The target was small ribosomal subunit protein uS3 from Staphylococcus aureus.

Target sequence: MGQKINPIGLRVGIIRDWEAKWYAEKDFASLLHEDLKIRKFIDNELKEASVSHVEIERAANRINIAIHTGKPGMVIGKGGSEIEKLRNKLNALTDKKVHINVIEIKKVDLDARLVAENIARQLENRASFRRVQKQAITRAMKLGAKGIKTQVSGRLGGADIARAEQYSEGTVPLHTLRADIDYAHAEADTTYGKLGVKVWIYRGEVLPTKNTSGGGK

Starting minibinder sequence: DIEELERLYNQLKRIVESNFPSEQLIEAFKMLLRFKELLEKVKREGDPEEIRELMRLARRYIRRAIELVDEAYEEEERRRRQ

Structure prediction before any mutation:
């Protein structure tokens, strides 16, 4: 027994040991497959409601679902009719009680998934792949994005050979830990095959809270 | 700093949850769950050195999640090119 165990080994060992025990003692496969089933169901039911992402939190006998959407009225419905129908359908998929929160996305053009899906829908409607990317970039930059990158891949314009074209503006610092980068992929179903759409949005650098902000008044 | 750890968790969560929920992303969802458990432990205990180590782990998890998303995209594209 010493006053302190080897400092290097203690810190890494404690977290690494806990993580290893977590892997060995828990079988999350069935829970994660249930979560994927719920996520796929929501994506399918709410295709027209501009859903960015879905958060699932589990408690002992409850599943809390937060749906982030650009069109909360479509999710909730008149008098809450649509969200109640959704809740009932989700309760049929699980033996736990489902609770749903709807969270509005105000700045749709700063949400990478919603931007990627919008580009994909325009490509399905035969819009110019260059124009739709440049327009998405312009809208994101007007909303205060620090940078944005778009990429479309596949048979662009119906070409025989698949290729990728990308556009960017501003800075997209993918390597910095302090970057608030949003990333998503979408697919466009065209008569020539599927096109892939990728969007990276840098919203701004998130800095550590300074010690002088702890007091205020 | 606990606030920075929570921000990193939310960034990891956003990356994993903002992509198509596919079987290829199961490992990414496992990483998210594991990180949440570690974050909750560190919030209860408050050890500053464990906080710093978890911040380093968060960087690795975020990078790995991006790799897993890219791998899932590449696998899906390969299937379509048949």
């Amino acid at each position: 027994m010493g006053q302190k165990i080897n400092p290097i080994g203690l810190r890494v060992g404690i977290i690494r040991d806990w993580e290893a025990k977590w892997y060995a003692e828990k079988d999350f496969a069935s829970l994660l497959h249930e979560d994927l089933k719920i996520r796929k169901f929501i994506d399918n039911e709410l295709k027209e409601a501009s859903v960015s992402h879905v958060e699932i939190e589990r408690a002992a006998n409850r599943i809390n679902i937060a749906i982030h959407t650009g069109k909360p009225g479509m999710v909730i419905g008149k008098g809450g009719s649509e969200i109640e129908k959704l809740r009932n359908k989700l309760n049929a998929l699980t033996d736990k009680k489902v609770h749903i929160n709807v969270i509005e996305i105000k700045k749709v053009d700063l949400d990478a998934r919603l931007v990627a899906e919008n580009i994909a829908r325009q490509l399905e409607n035969r819009a110019s792949f260059r124009r739709v990317q440049k327009q998405a970039i312009t809208r994101a930059m007007k909303l205060g994005a620090k940078g944005i990158k778009t990429q479309v891949s596949g048979r662009l314009g119906g070409a025989d050979i698949a290729r990728a074209e990308q556009y960017s503006e501003g800075t997209v610092p993918l390597h910095t830990l302090r970057a608030d980068i949003d990333y998503a992929h979408a697919e466009a179903d065209t008569t020539y095959g599927k096109l892939g759409v990728k969007v990276w949005i840098y919203r701004g650098e998130v800095l550590p809270t300074k010690n002088t902000s702890g007091g205020g008044k | 700093d606990i606030e920075e750890l929570e921000r990193l968790y939310n960034q990891l969560k956003r990356i994993v949850e903002s992509n198509f929920p596919s079987e290829q992303l199961i490992e990414a969802f496992k990483m998210l769950l594991r990180f949440k458990e570690l974050l909750e432990k560190v919030k209860r205990e408050g050890d500053p050195e464990e906080i710093r180590e978890l911040m380093r782990l968060a960087r690795r998890y975020i990078r790995r999640a991006i790799e897993l998303v890219d791998e899932a995209y590449e696998e899906e594209e390969r299937r379509r090119r048949q």

All structures and outcomes below were predicted rather than measured, and real binding may differ.

The first design, with P21K and R34L, was a far poorer predicted binder than the starting sequence, which served as the reference. The binder's loop residue Pro21 had rested against target Arg39 and Lys40, and its Arg34, in helix 2, against target Trp22. The variant could not be placed reliably, and neither substitution could be blamed alone.

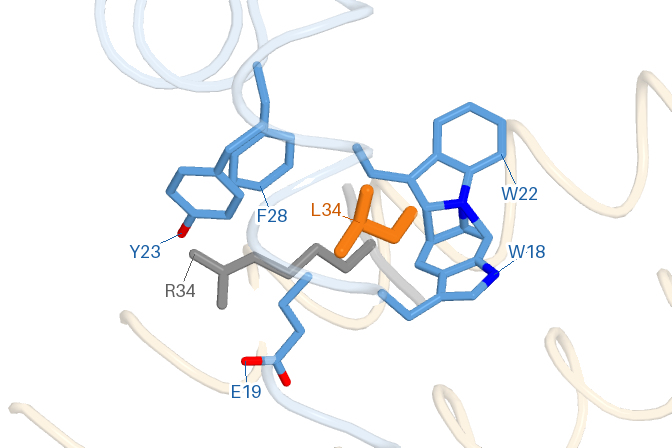
R34L near target Trp22 and Phe28, with the old side chain gray, the new one orange and target residues blue. These views use one predicted model apiece and draw its polar contacts as dashes; the discussion ignores those that don't recur across predictions.

Combining D1G, S18K, Q24K and R59E made predicted binding much weaker. Of these binder residues, only Arg59 in helix 3 had made a substantial contact, with target Leu177. No dependable binding mode emerged to explain the loss.

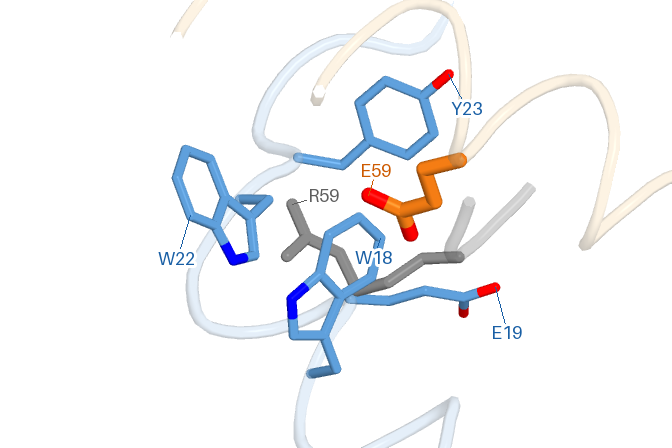
R59E beside target Trp18 and Trp22, with the old binder superimposed on the new pose.

The substitutions Q11E, R34L, L57K and V69I were together expected to hurt greatly. In the reference, binder Gln11 in helix 1 hydrogen-bonded to the backbone of target Ala179, and binder Val69 in helix 3 lay against target Tyr183. Disturbing either may have mattered, but the new complex was too uncertain to tell.

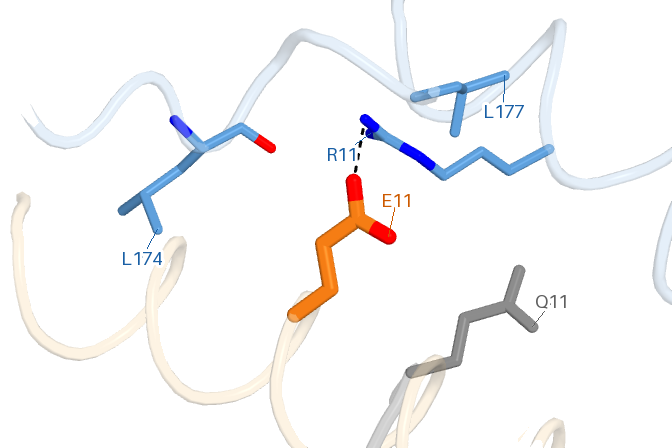
Q11E near target Arg11, Leu174 and Leu177, with the binders superimposed.

With K13H, P21V, K41D and Y73L, the modelled interaction became far weaker. Binder Lys13 had formed a salt bridge with target Glu55, while binder Tyr73 had both packed against target His185 and hydrogen-bonded to its backbone. Histidine is mostly uncharged and leucine lacks a hydroxyl, which might partly explain why the design found no credible position.

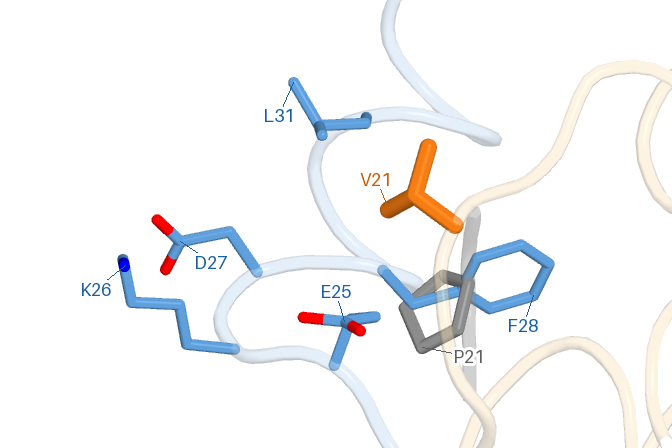
P21V near target Glu25, Phe28 and Leu31, with the binders overlaid.

A design carrying S18K and L33F was superior by the score. Binder Ser18, at the end of helix 1, had only grazed the target. Lysine reached across target His53 and Arg113 and formed salt bridges with Asp111 and Asp182, taking these over from binder Arg14 as the binder shifted. A long cationic side chain appeared to suit this acidic pair, despite target Arg203 nearby. In helix 2, binder Phe33 kept leucine's contact with target Leu32 but exchanged Trp22 and Phe28 for Asp35. The two contributions were not separated, and both substitutions passed into the new reference.

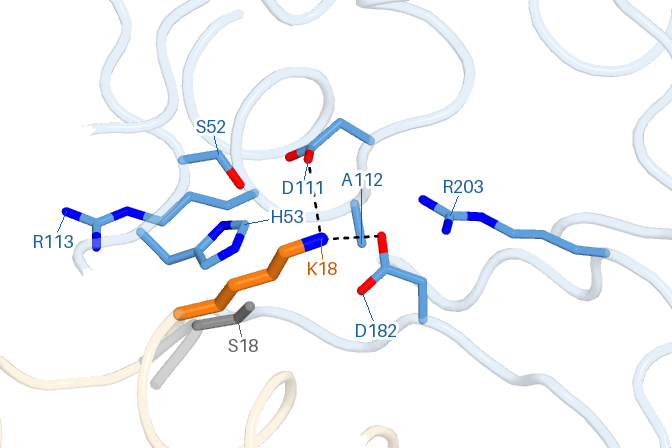
S18K among target His53, Asp111, Arg113, Asp182 and Arg203.

Introducing L25A and F35L left predicted binding essentially unchanged. Neither helix 2 residue had engaged the target consistently, and binder Ala25 merely brushed target Leu36. Contacts gained elsewhere along helix 2 may have offset those lost around the end of helix 1. The reference was retained.

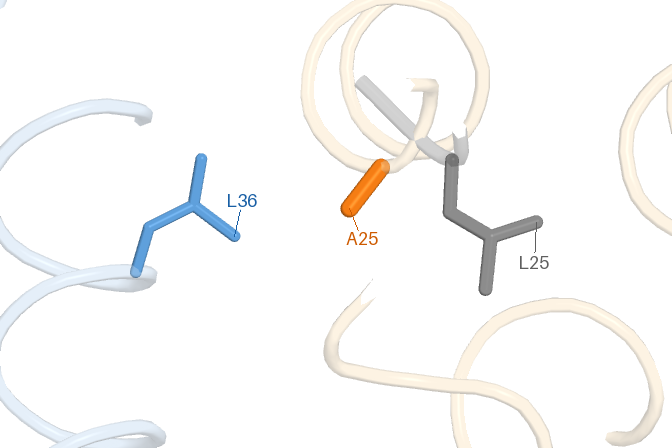
L25A beside target Leu36.

The set E17I, F20E, R34L and I66D gave a poorer predicted binder. Binder Ile17 touched target His53 but could not keep glutamate's salt bridge with Arg39. In the binder's loop, Phe20 had covered target Leu36, Arg39 and Lys40, whereas Glu20 faced the like charge of target Asp43. These costs seemingly outweighed binder Leu34's packing around target Trp22 and a new salt bridge from binder Asp66 to target Arg178.

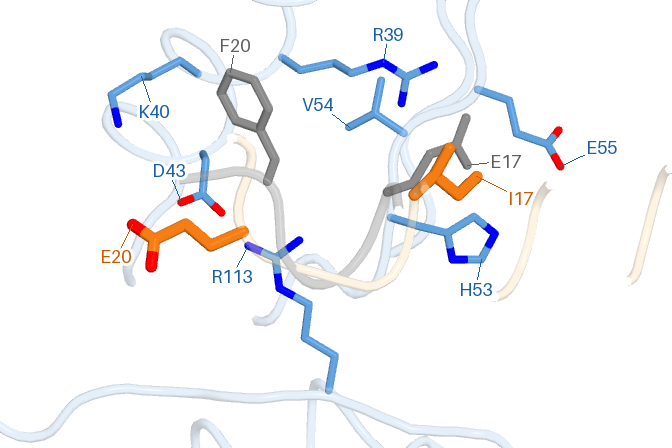
E17I and F20E with target Arg39, Lys40, Asp43 and His53.

On its own, S22E was slightly inferior by the score. This binder loop serine had no regular partner, and glutamate scarcely reached target His185. The small penalty may have come from the accompanying shift, which separated binder Lys18 from target Arg113 and binder Asn19 from target Ala184, although other contacts formed.

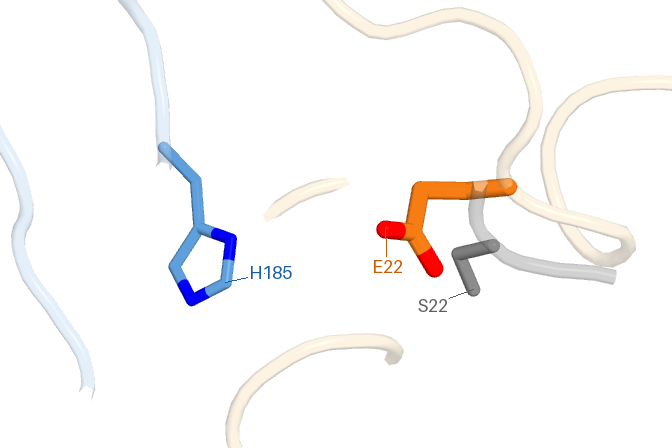
S22E beside target His185.

After K18I and R59L, predicted binding was far weaker, and the binder's placement was unresolved. Isoleucine could not reproduce the salt bridges from binder Lys18 to target Asp111 and Asp182. That was a plausible cause, although the substitution facing target Leu177 was made at the same time.

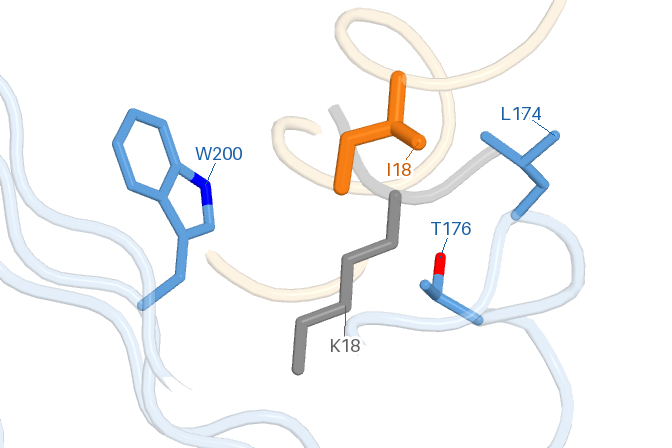
K18I near target Leu174, Thr176 and Trp200, with the binders superimposed.

Together, Q11R, F20E, K30F and Y73R weakened the modelled interaction greatly. The replaced binder residues had contacted target Ala179, Leu36, Leu32 and His185, respectively, among others. Exchanging aromatic rings for charged groups at positions 20 and 73 may have cost packing, but no trustworthy structure was available to show it.

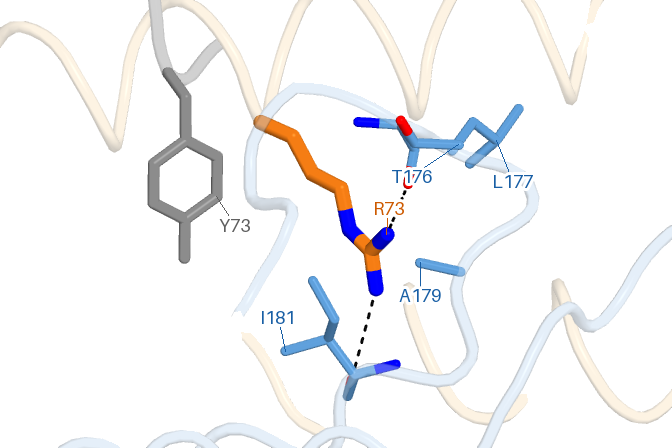
Y73R near target Leu177, Ala179 and Ile181, with the binders overlaid.

The design with F20E, I26E, F29Q and F33Q was far inferior by the score and had no well-defined binding mode. These binder positions had formed a nonpolar surface over target Leu32 and Leu36. Glutamate and glutamine are costly to remove from water and were probably poor partners for those leucines.

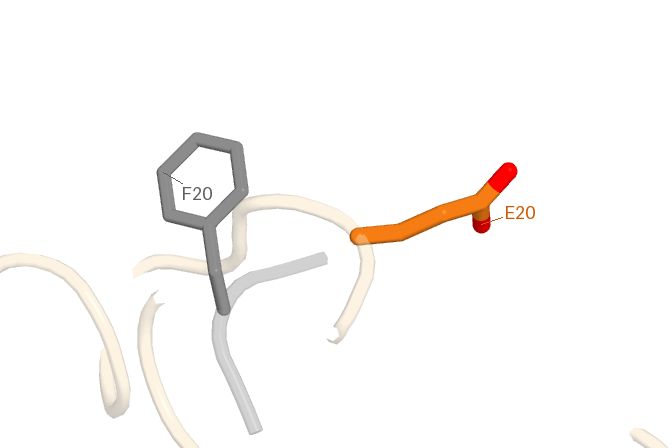
F20E with the binders superimposed and no target residue near enough to draw.

The single substitution K18E was expected to hurt severely. It put a negative charge where binder Lys18 had paired with target Asp111 and Asp182, and no convincing complex remained. Since serine had been tolerated here in the starting design, repulsion probably added to the loss of the salt bridges.

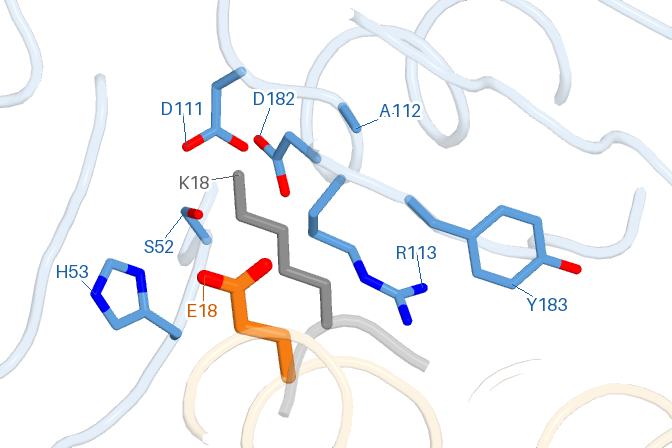
K18E with target His53, Asp111, Arg113 and Asp182.

Applying R7S, E17N, K18W and N19V produced a much poorer predicted binder, whose position was uncertain. Binder Arg7 had hydrogen-bonded to the target backbone at Leu177, and binder Asn19 at Tyr183 and His185. Replacing them while neutralizing the binder's salt-bridging Glu17 and Lys18 presumably removed much of the polar anchoring along helix 1 and its loop.

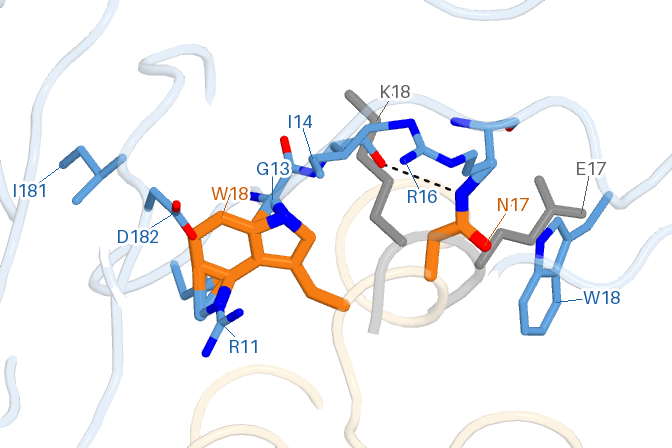
K18W and E17N near target Arg11, Ile14, Trp18 and Asp182, with the binders overlaid.

With Q11M, F20I, R59L and R63E, predicted binding was slightly stronger. Binder Met11 traded glutamine's hydrogen bond to target Ala179 for packing against Asp180 and Ile181, and binder Leu59 kept the contact with target Leu177, now as a nonpolar partner. Binder Ile20 lost phenylalanine's contacts, and binder Glu63 had no consistent partner. The nonpolar packing may have tipped the balance, though no substitution was isolated. This design became the reference.

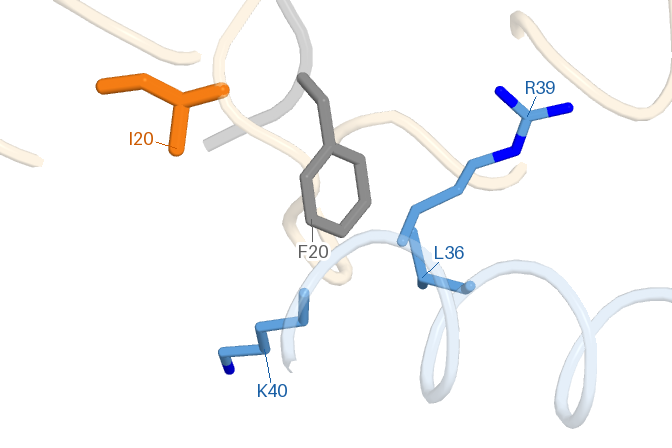
F20I beside target Leu36, Arg39 and Lys40.

Adding L8F strengthened the modelled interaction. Binder Leu8, in helix 1, had hardly reached target Leu177, whereas the larger phenylalanine packed against it. Binder Met55 also gained contact with that leucine, and binder Leu59 with target His175, suggesting that the ring completed a hydrophobic cluster around this target loop. Some helix 2 contacts were lost, but the substitution was carried into the reference.

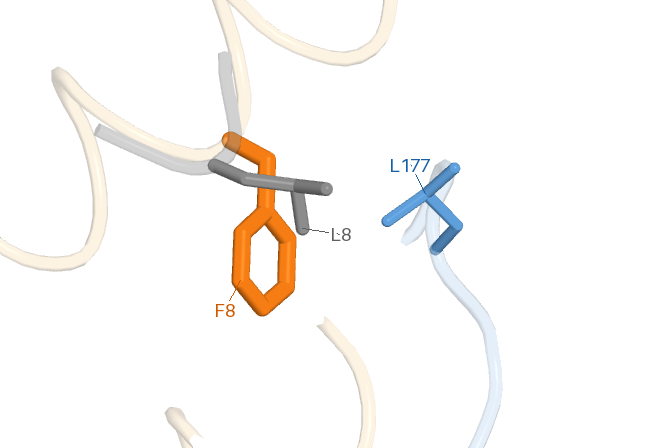
L8F beside target Leu177.

Pairing S22E with D47S made predicted binding much weaker. Binder position 22 only skimmed the target before and after, and loop position 47 stayed clear of it. The binder moved, losing packing between its Arg14 and target His53 and between its Pro21 and target Arg39, but the contacts did not explain so large a decline.

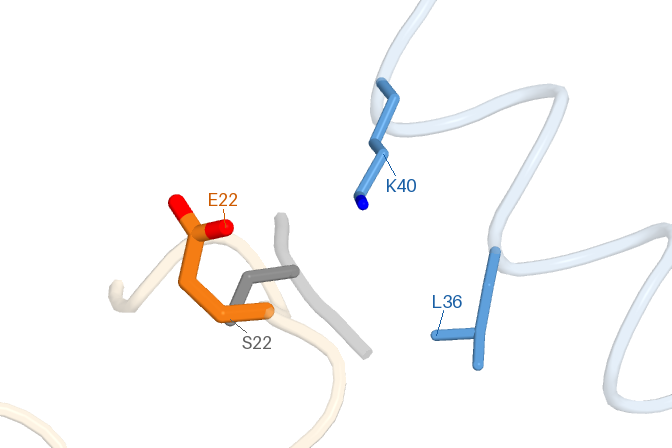
S22E near target Leu36 and Lys40.

A design bearing P21Q and F29D was far inferior by the score and could not be positioned with confidence. Binder Pro21 had lain against target Arg39, Lys40 and Asp43, and binder Phe29 against Leu32 and Arg39. A more flexible loop, a charge within the nonpolar face of helix 2, or both could have been responsible.

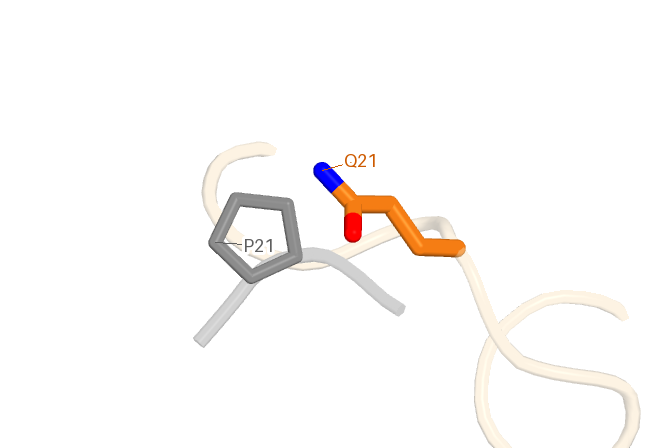
P21Q with the binders overlaid and no target residue within drawing range.

The best design overall carried L8F, Q11M, S18K, F20I, L33F, R59L and R63E. It was a far better predicted binder than the start, and its interface was modelled with moderate confidence.

Final sequence: DIEELERFYNMLKRIVEKNIPSEQLIEAFKMLFRFKELLEKVKREGDPEEIRELMRLALRYIERAIELVDEAYEEEERRRRQ

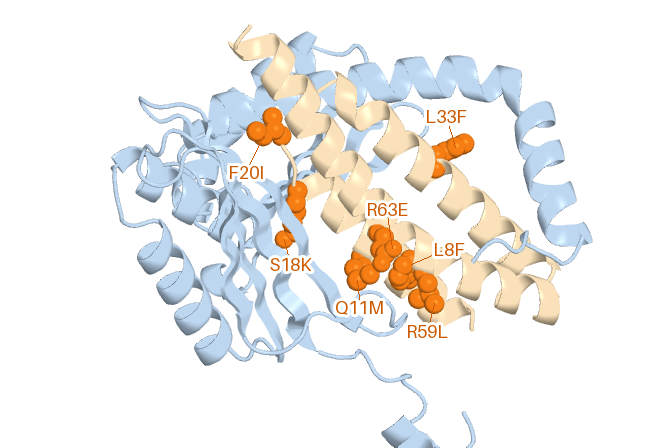
The whole final complex, with the target pale blue, the binder pale orange and side chains that differ from the start as orange spheres.

The predictions favored a long, positive side chain at binder position 18, facing target Asp111 and Asp182, and a large hydrophobic one at position 8, against target Leu177. Both preferences were supported by single substitutions. Binder Met55 and Leu59 added nonpolar packing around that leucine, with binder Met11 nearby against target Ile181.

Less directly, the predictions favored hydrophobic residues at binder positions 26, 29 and 33, over target Phe28 and Leu32, and proline at 21. The best design also kept salt bridges from binder Lys13 and Glu17 to target Glu55 and Arg39, respectively, and hydrogen bonds from binder Asn19 and Tyr73 to the backbone of target His185. The predictions disfavored glutamate at binder position 18 most clearly, and at 22 mildly when tested alone. Designs with glutamate at 20 or with polar residues on the hydrophobic face of helix 2 also fared poorly, although these changes were only tested in combinations.